# Fitting a helical minibinder to a bacterial SDR family oxidoreductase

This site on a bacterial SDR family oxidoreductase poses a mixed chemical problem: lysine and arginine side chains lie among small polar groups and exposed hydrophobic ones. A binder must pair the charges and cover the nonpolar surfaces without stranding hydrogen-bonding groups. All structures and binding effects described here are computed predictions, not measurements.

Target sequence: MADQFDISGKRVLITGGAGGIGAGLVAGFLAAGTKVLVSVRDSSQIDIVKQTHNNEALSVLVADLNDRSSITKLVDSARKSLGGIDVLISAHGNVEPGPAVEMSDESFAHQLQLNLTSVFQLARAVAPEMIERRSGKIINIASMLSFQGGLRASGYAAAKGGVAQLTKALANEWSPHGVNVNALAPGYIKTKLNRHIWSDPVRHQQVLDRLPSGRWGVPEDLVGPALFLASSASDYIHGVILPVDGGWLSR

Starting binder, 91 residues: RKRPFTFAQLERLLFRLREAEFDEAEEAYLARYAELKREYERSVAGGDGAPADEEFKRRKEALFAEYEAKVVAINRKYQRRLRALERERRQ

Folding the sequences together gives this model.
């Protein structure tokens, strides 16, 4: 019987791989023997990302995830470079914190485009090949703000709530075709996104006090769950929004 | 007479400067991590398996702790500047 957790040789596209959770995922998938193509926001990031991982199975492309044609080109280039796409992981994103009454229509729309619409656009671009071959794994990165409203992050919360519902909707539509769509919902992970929190001793301790696990997460904490959702061990799992949160939501 | 900057403009500038310093610290960390990983890979290729694993783990953790301390120091600096700016507004 083949090892249902073995993903060696799988062809993986990861967006948002320059830092944070994405960089951890790139490292983990390379260590699992996959071929990885990662997108970064600008060309200045290419060399440092390649040097960080130092792996011939890694390819790096620049993509503007605010732009539909750039997303289409990224997927086309990734398909050509990898020979097809077995796994898509959408790990890009950014938050624009602030009072809702001060958020412009443009900032709100940008939050939706970057954190939600682009996730749909990527999934839509990879799905036809996966459907035709009746095999594929799509893993979205949701958030605690897919379940809770948060504070001063209304555009991000709306987008990440949308990612959770999008994951379920696409799973309903594509599961008959052998394509799995699932999401990870990270808790408080020490990343670039929340440096202002974990580097503030008061805020850091406030988060710790609510964490049943007794520690902040690190990007490596997302790797095992992502590898599982990319493997045949998860073939019967569709539409799950899986918290990887140190028990944050249980409290 | 024209004021050079509003409070809101100064607050946004402080946040942008903080983020730039955070990014600079992260870039330095990643470059040093890449060097450390190459050194580790050479040690493993030379036959120093388990001792190399233990040394890499220790050095990786120390390097990250150094990065964390730098980010904490940066945040403290800008928190103080923001509080000073807020005091000036109230006066």
């Amino acid at each position: 019987m083949a090892d249902q957790f073995d993903i060696s040789g799988k062809r993986v596209l990861i967006t948002g791989g320059a830092g944070g959770i994405g960089a951890g995922l790139v490292a983990g998938f390379l260590a699992a023997g996959t071929k990885v193509l990662v997108s970064v926001r600008d060309s200045s990031q290419i060399d440092i990302v390649k040097q960080t991982h130092n792996n011939e199975a890694l390819s790096v492309l620049v993509a503007d995830l605010n732009d539909r044609s750039s997303i289409t080109k990224l997927v086309d280039s990734a398909r050509k470079s990898l020979g097809g796409i077995d796994v898509l992981i959408s790990a890009h994103g950014n938050v624009e914190p602030g009072p809702a009454v001060e958020m412009s229509d443009e900032s709100f729309a940008h939050q939706l485009q970057l954190n939600l619409t682009s996730v749909f656009q990527l999934a839509r671009a990879v799905a036809p090949e996966m459907i035709e071959r009746r095999s594929g794994k799509i893993i979205n990165i949701a958030s605690m703000l897919s379940f809770q409203g948060g504070l001063r992050a209304s555009g991000y919360a709306a987008a990440k709530g949308g990612v959770a519902q999008l994951t379920k909707a696409l799973a309903n539509e594509w599961s008959p075709h052998g394509v799995n769509v699932n999401a990870l919902a990270p808790g408080y992970i020490k990343t670039k996104l929340n440096r202002h929190i974990w580097s503030d001793p008061v805020r850091h301790q406030q988060v710790l006090d609510r964490l049943p696990s007794g520690r902040w997460g690190v990007p490596e904490d997302l790797v095992g769950p992502a590898l599982f959702l990319a493997s045949s061990a998860s073939d019967y799992i569709h539409g799950v929004i899986l918290p990887v949160d140190g028990g944050w939501l249980s409290r | 007479r024209k004021r050079p900057f509003t409070f809101a403009q100064l607050e946004r500038l402080l946040f942008r400067l903080r983020e730039a310093e955070f990014d600079e610290a992260e870039e330095a960390y990643l470059a040093r991590y890449a060097e450390l990983k190459r050194e580790y890979e050479r040690s493993v290729a030379g036959g120093d398996g388990a001792p190399a694993d233990e040394e890499f783990k220790r050095r990786k953790e120390a390097l990250f702790a150094e990065y964390e301390a730098k980010v904490v120091a940066i945040n403290r600096k800008y928190q103080r500047r923001l509080r000073a700016l807020e005091r000036e507004r109230r006066q």

Initially, the binder's first helix presents E19, D23 and E26 to target R195, with D23 also reaching K192, and continues past target I48 and Q51 to N54. Its second helix meets target K190 and the stretch from H196 to D200.

## Round 1: D23E, V71Y, N75Y

With D23E, V71Y and N75Y, the binder is predicted to bind far worse than the starting design. No reliable pose emerges, so the new contacts are unknown. Binder D23 originally pairs with target K192 and R195, V71 touches W198 and S199, and N75 hydrogen-bonds to S199 and the H196 backbone. Two tyrosines may overcrowd this patch, though the longer acid could also contribute.

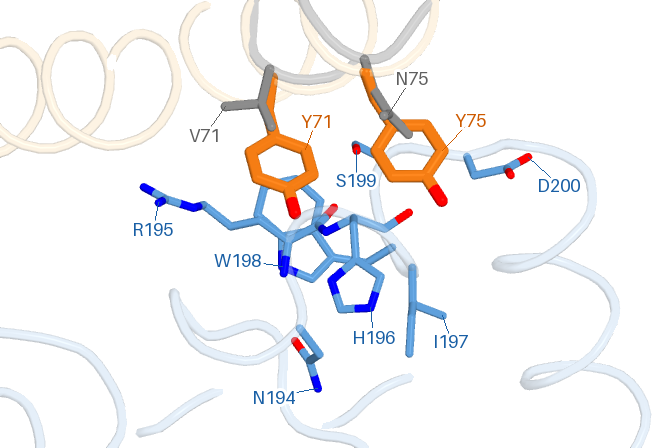
V71Y and N75Y, overlaid on the earlier pose near target H196, W198 and S199, with old side chains gray, new ones orange and target residues blue. Dashes in these pictures mark polar contacts in a single prediction; the text counts only contacts that most of the models share.

## Round 2: E27M, V71A

The pair E27M and V71A is predicted to boost binding greatly and becomes the running best. Binder position 27 has no steady contact before or after. A71 keeps target W198 but gives up S199, while binder F64 gains contact with K190 and W198, and binder Y67 hydrogen-bonds to R195. The smaller alanine may let the second helix settle more snugly, although neither replacement is tested alone.

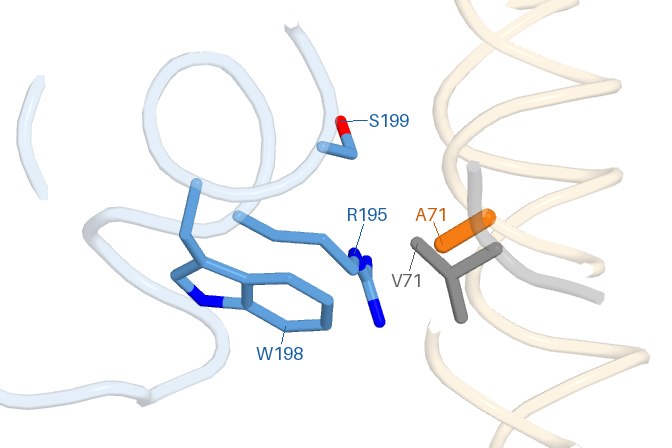
V71A beside target R195, W198 and S199.

## Round 3: Y33A, E68D

Combining Y33A and E68D is expected to hurt badly, and leaves no dependable pose. In the running best, Y33 rests against target T52, while E68 forms a salt bridge with K190 and lies along W198. Alanine removes the ring, and aspartate may be too short to serve both partners.

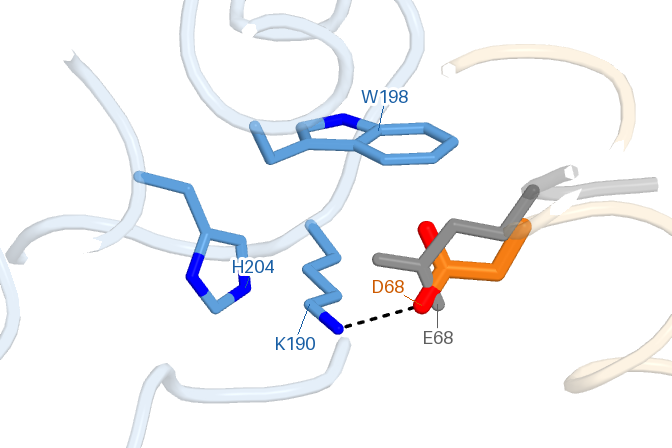
E68D with target K190, W198 and H204.

## Round 4: F15L, V72L

The variant carrying F15L and V72L is expected to be a much weaker binder. It cannot be placed with confidence. Binder V72 normally sits against target S199 and P201, where leucine may be too long. F15 has no steady target contact, but replacing it could disturb the binder's own fold.

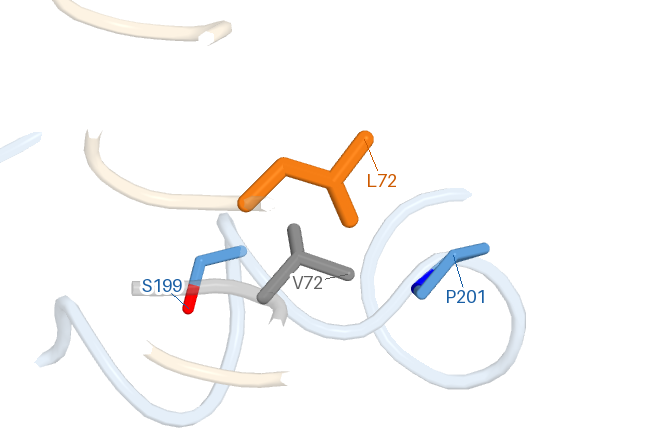
V72L next to target S199 and P201.

## Round 5: F22W, A34I

Introducing F22W and A34I is computed to be favorable, and both are carried forward. The larger ring at binder position 22 extends its contact from target R195 to H196 and S199. I34 reaches target I48 and T52 as well as the Q51 that alanine touches. Broader coverage plausibly explains the gain. Elsewhere, binder R38 engages Q51 and N54, K60 pairs with E220, and Y33 loses T52.

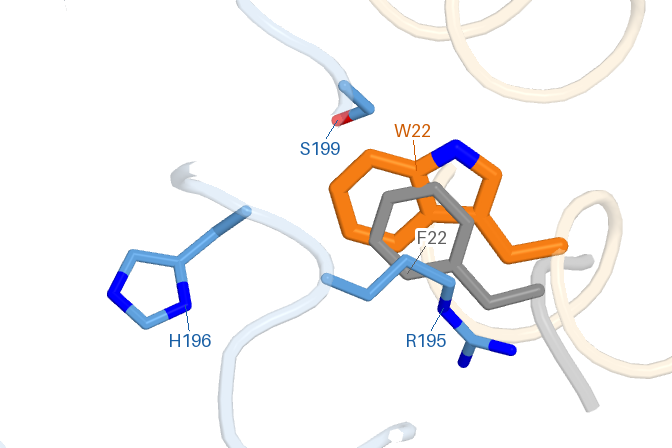
F22W alongside target R195, H196 and S199.

## Round 6: E41L, N75S, R76L

Together, E41L, N75S and R76L are expected to help, giving a new running best. Binder L41 trades a hydrogen bond to target N54 for nonpolar contact. S75 keeps asparagine's hydrogen bond to the S199 backbone but not the one to its side chain. L76 settles against target P201, which arginine only grazes; leucine is a natural match for proline's hydrocarbon ring. Binder Y33 regains T52, while W22 loses S199, and K37 and R38 lose hydrogen bonds to the target backbone.

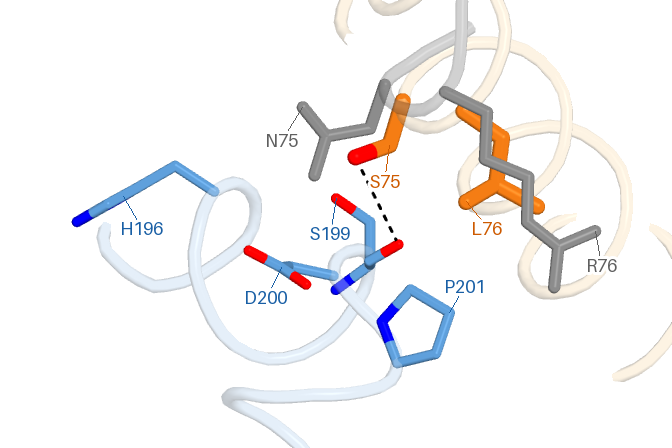
N75S and R76L near target H196, S199, D200 and P201.

## Round 7: E26R, Y33K

Making E26R and Y33K is predicted to diminish binding sharply. Binder E26 gives up its salt bridge with target R195, and the arginine instead touches K192 and hydrogen-bonds to the A18 backbone. Positive charge beside two basic residues is probably costly. Binder K33 also fails to hold target T52, and K60 loses E220.

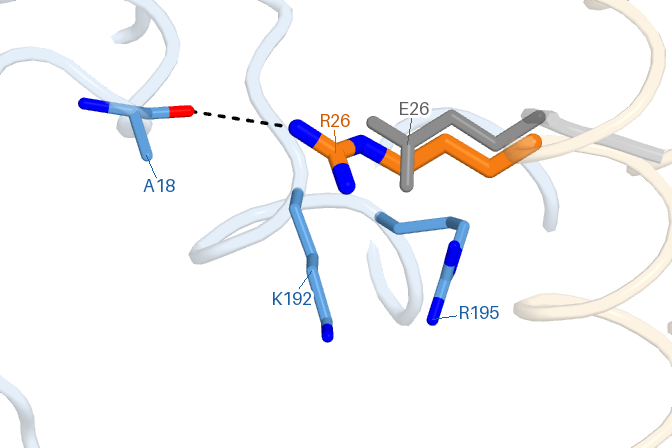
E26R with target A18, K192 and R195.

## Round 8: R16N, R32K

R16N and R32K leave predicted binding essentially unchanged, and neither is kept. Neither binder position contacts the target steadily before or after, which fits the outcome, although binder F64 picks up contact with W198.

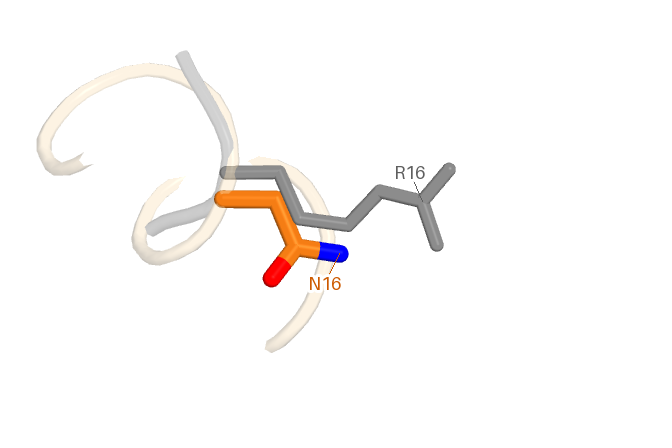
R16N, with no target residue close enough to draw.

## Round 9: W22F, S75N

The reversions W22F and S75N are computed to be roughly neutral, so the running best stands. Binder F22 keeps target R195 and exchanges H196 for S199. N75 adds hydrogen bonds to the H196 backbone and S199 side chain and touches D200, without a net benefit. The gains in rounds 5 and 6 may therefore owe more to the other replacements.

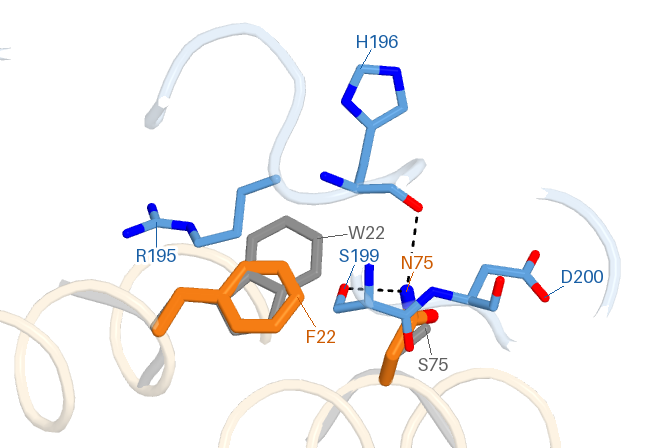
W22F and S75N around target R195, H196, S199 and D200.

## Round 10: E68M, L76M

With E68M and L76M, the design is predicted to bind much worse. Binder M68 still touches target K190 and W198 but cannot form the salt bridge, while M76 keeps P201. The missing charge is the likelier cause, though methionine's flexibility at 76 could matter too.

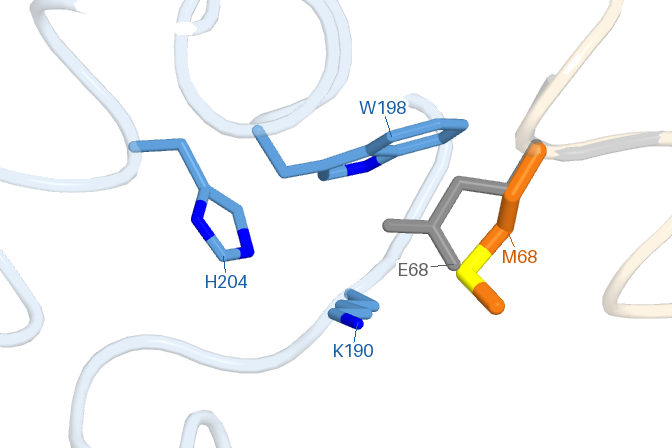
E68M facing target K190, W198 and H204.

## Round 11: M27L, I34Y, K37Y

The set M27L, I34Y and K37Y is computed to be strongly unfavorable. Binder M27 now touches target I48, as does its leucine replacement. Y34 leaves Q51, keeps T52, and reaches target H53, A27 and the A23 backbone. Y37 meets target A31, whereas lysine only brushes T52 and H53. Binder Y33 switches from T52 to E220, and L41 loses N54, suggesting that the bulky rings displace the first helix.

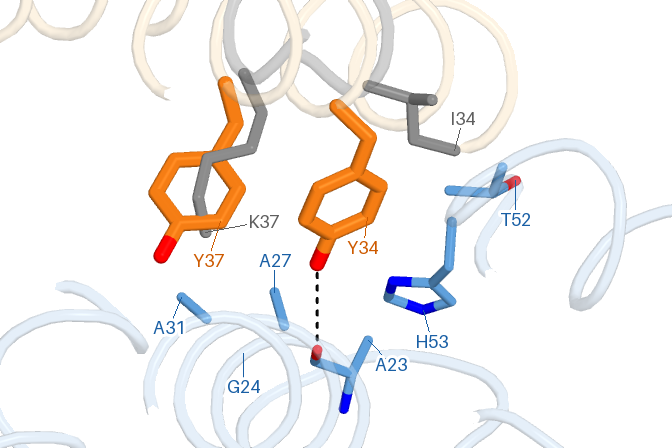
I34Y and K37Y near target A23, A27, A31, T52 and H53, with the old binder overlaid on the new pose.

## Round 12: E26D, S75G

Pairing E26D with S75G is expected to give a far weaker binder. Binder D26 preserves the salt bridge with target R195, but G75 loses serine's hold on S199, and K60 loses E220. Glycine also tends to destabilize helices, making it the more obvious suspect, though the shorter acid may share responsibility.

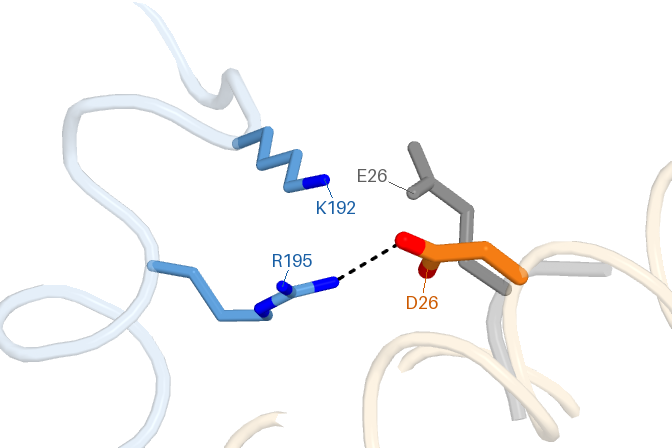
E26D beside target K192 and R195.

## Round 13: A28V, R38K, F64R

A28V, R38K and F64R make little predicted difference and are not retained. Binder position 28 stays off the interface, and either side chain at 38 only skims target N54. R64 loses phenylalanine's contact with K190, and K60 again loses E220, so both interactions appear dispensable.

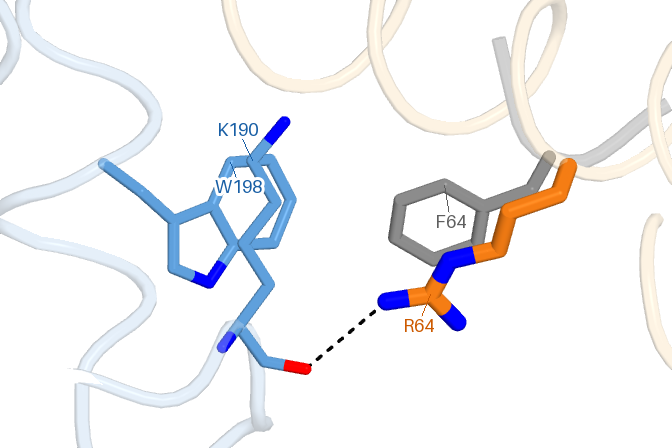
F64R near target K190 and W198.

## Round 14: E19D, M27T, I34L

The combination of E19D, M27T and I34L is expected to hurt. Binder D19 loses the salt bridge with target R195, and T27 loses I48, while L34 preserves isoleucine's contacts with Q51 and T52. Insufficient reach at 19 and 27 is a reasonable explanation.

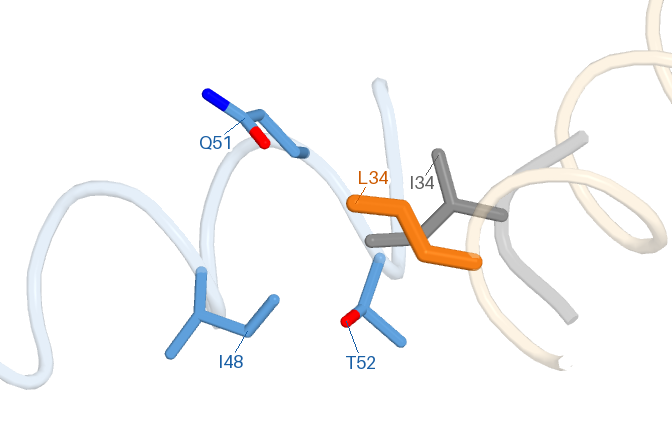
I34L with target I48, Q51 and T52.

## What this target wants

The best design overall comes from round 6. It carries F22W, E27M, A34I, E41L, V71A, N75S and R76L, and is predicted to bind far better than the start, with a confidently modelled interface.

Final binder: RKRPFTFAQLERLLFRLREAEWDEAEMAYLARYIELKREYLRSVAGGDGAPADEEFKRRKEALFAEYEAKAVAISLKYQRRLRALERERRQ

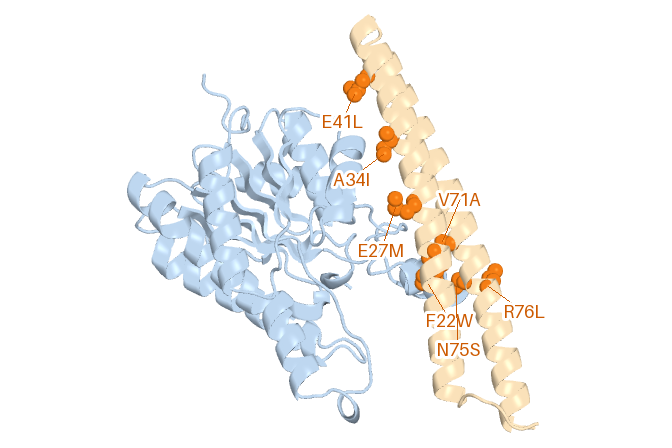
The final complex, with the target pale blue, the binder pale orange and side chains that differ from the start as orange spheres.

The predictions favor binder acids facing the target's basic residues: E19, D23 and E26 around R195 and K192, and E68 against K190. Along the second helix, they favor binder Y67 and a small A71 at target W198, compact V72 and L76 at P201, serine or asparagine at 75 for S199, and Q79 for D200. The first helix does best with tryptophan or phenylalanine at 22 against target R195, M27 at I48, Y33 and I34 around T52, and L41 at N54.

Because every round combines replacements, individual assignments remain inferences. The predictions argue against shortening, neutralizing or reversing the interface acids, placing glycine at 75, and forcing tyrosine into 34, 37, 71 or 75.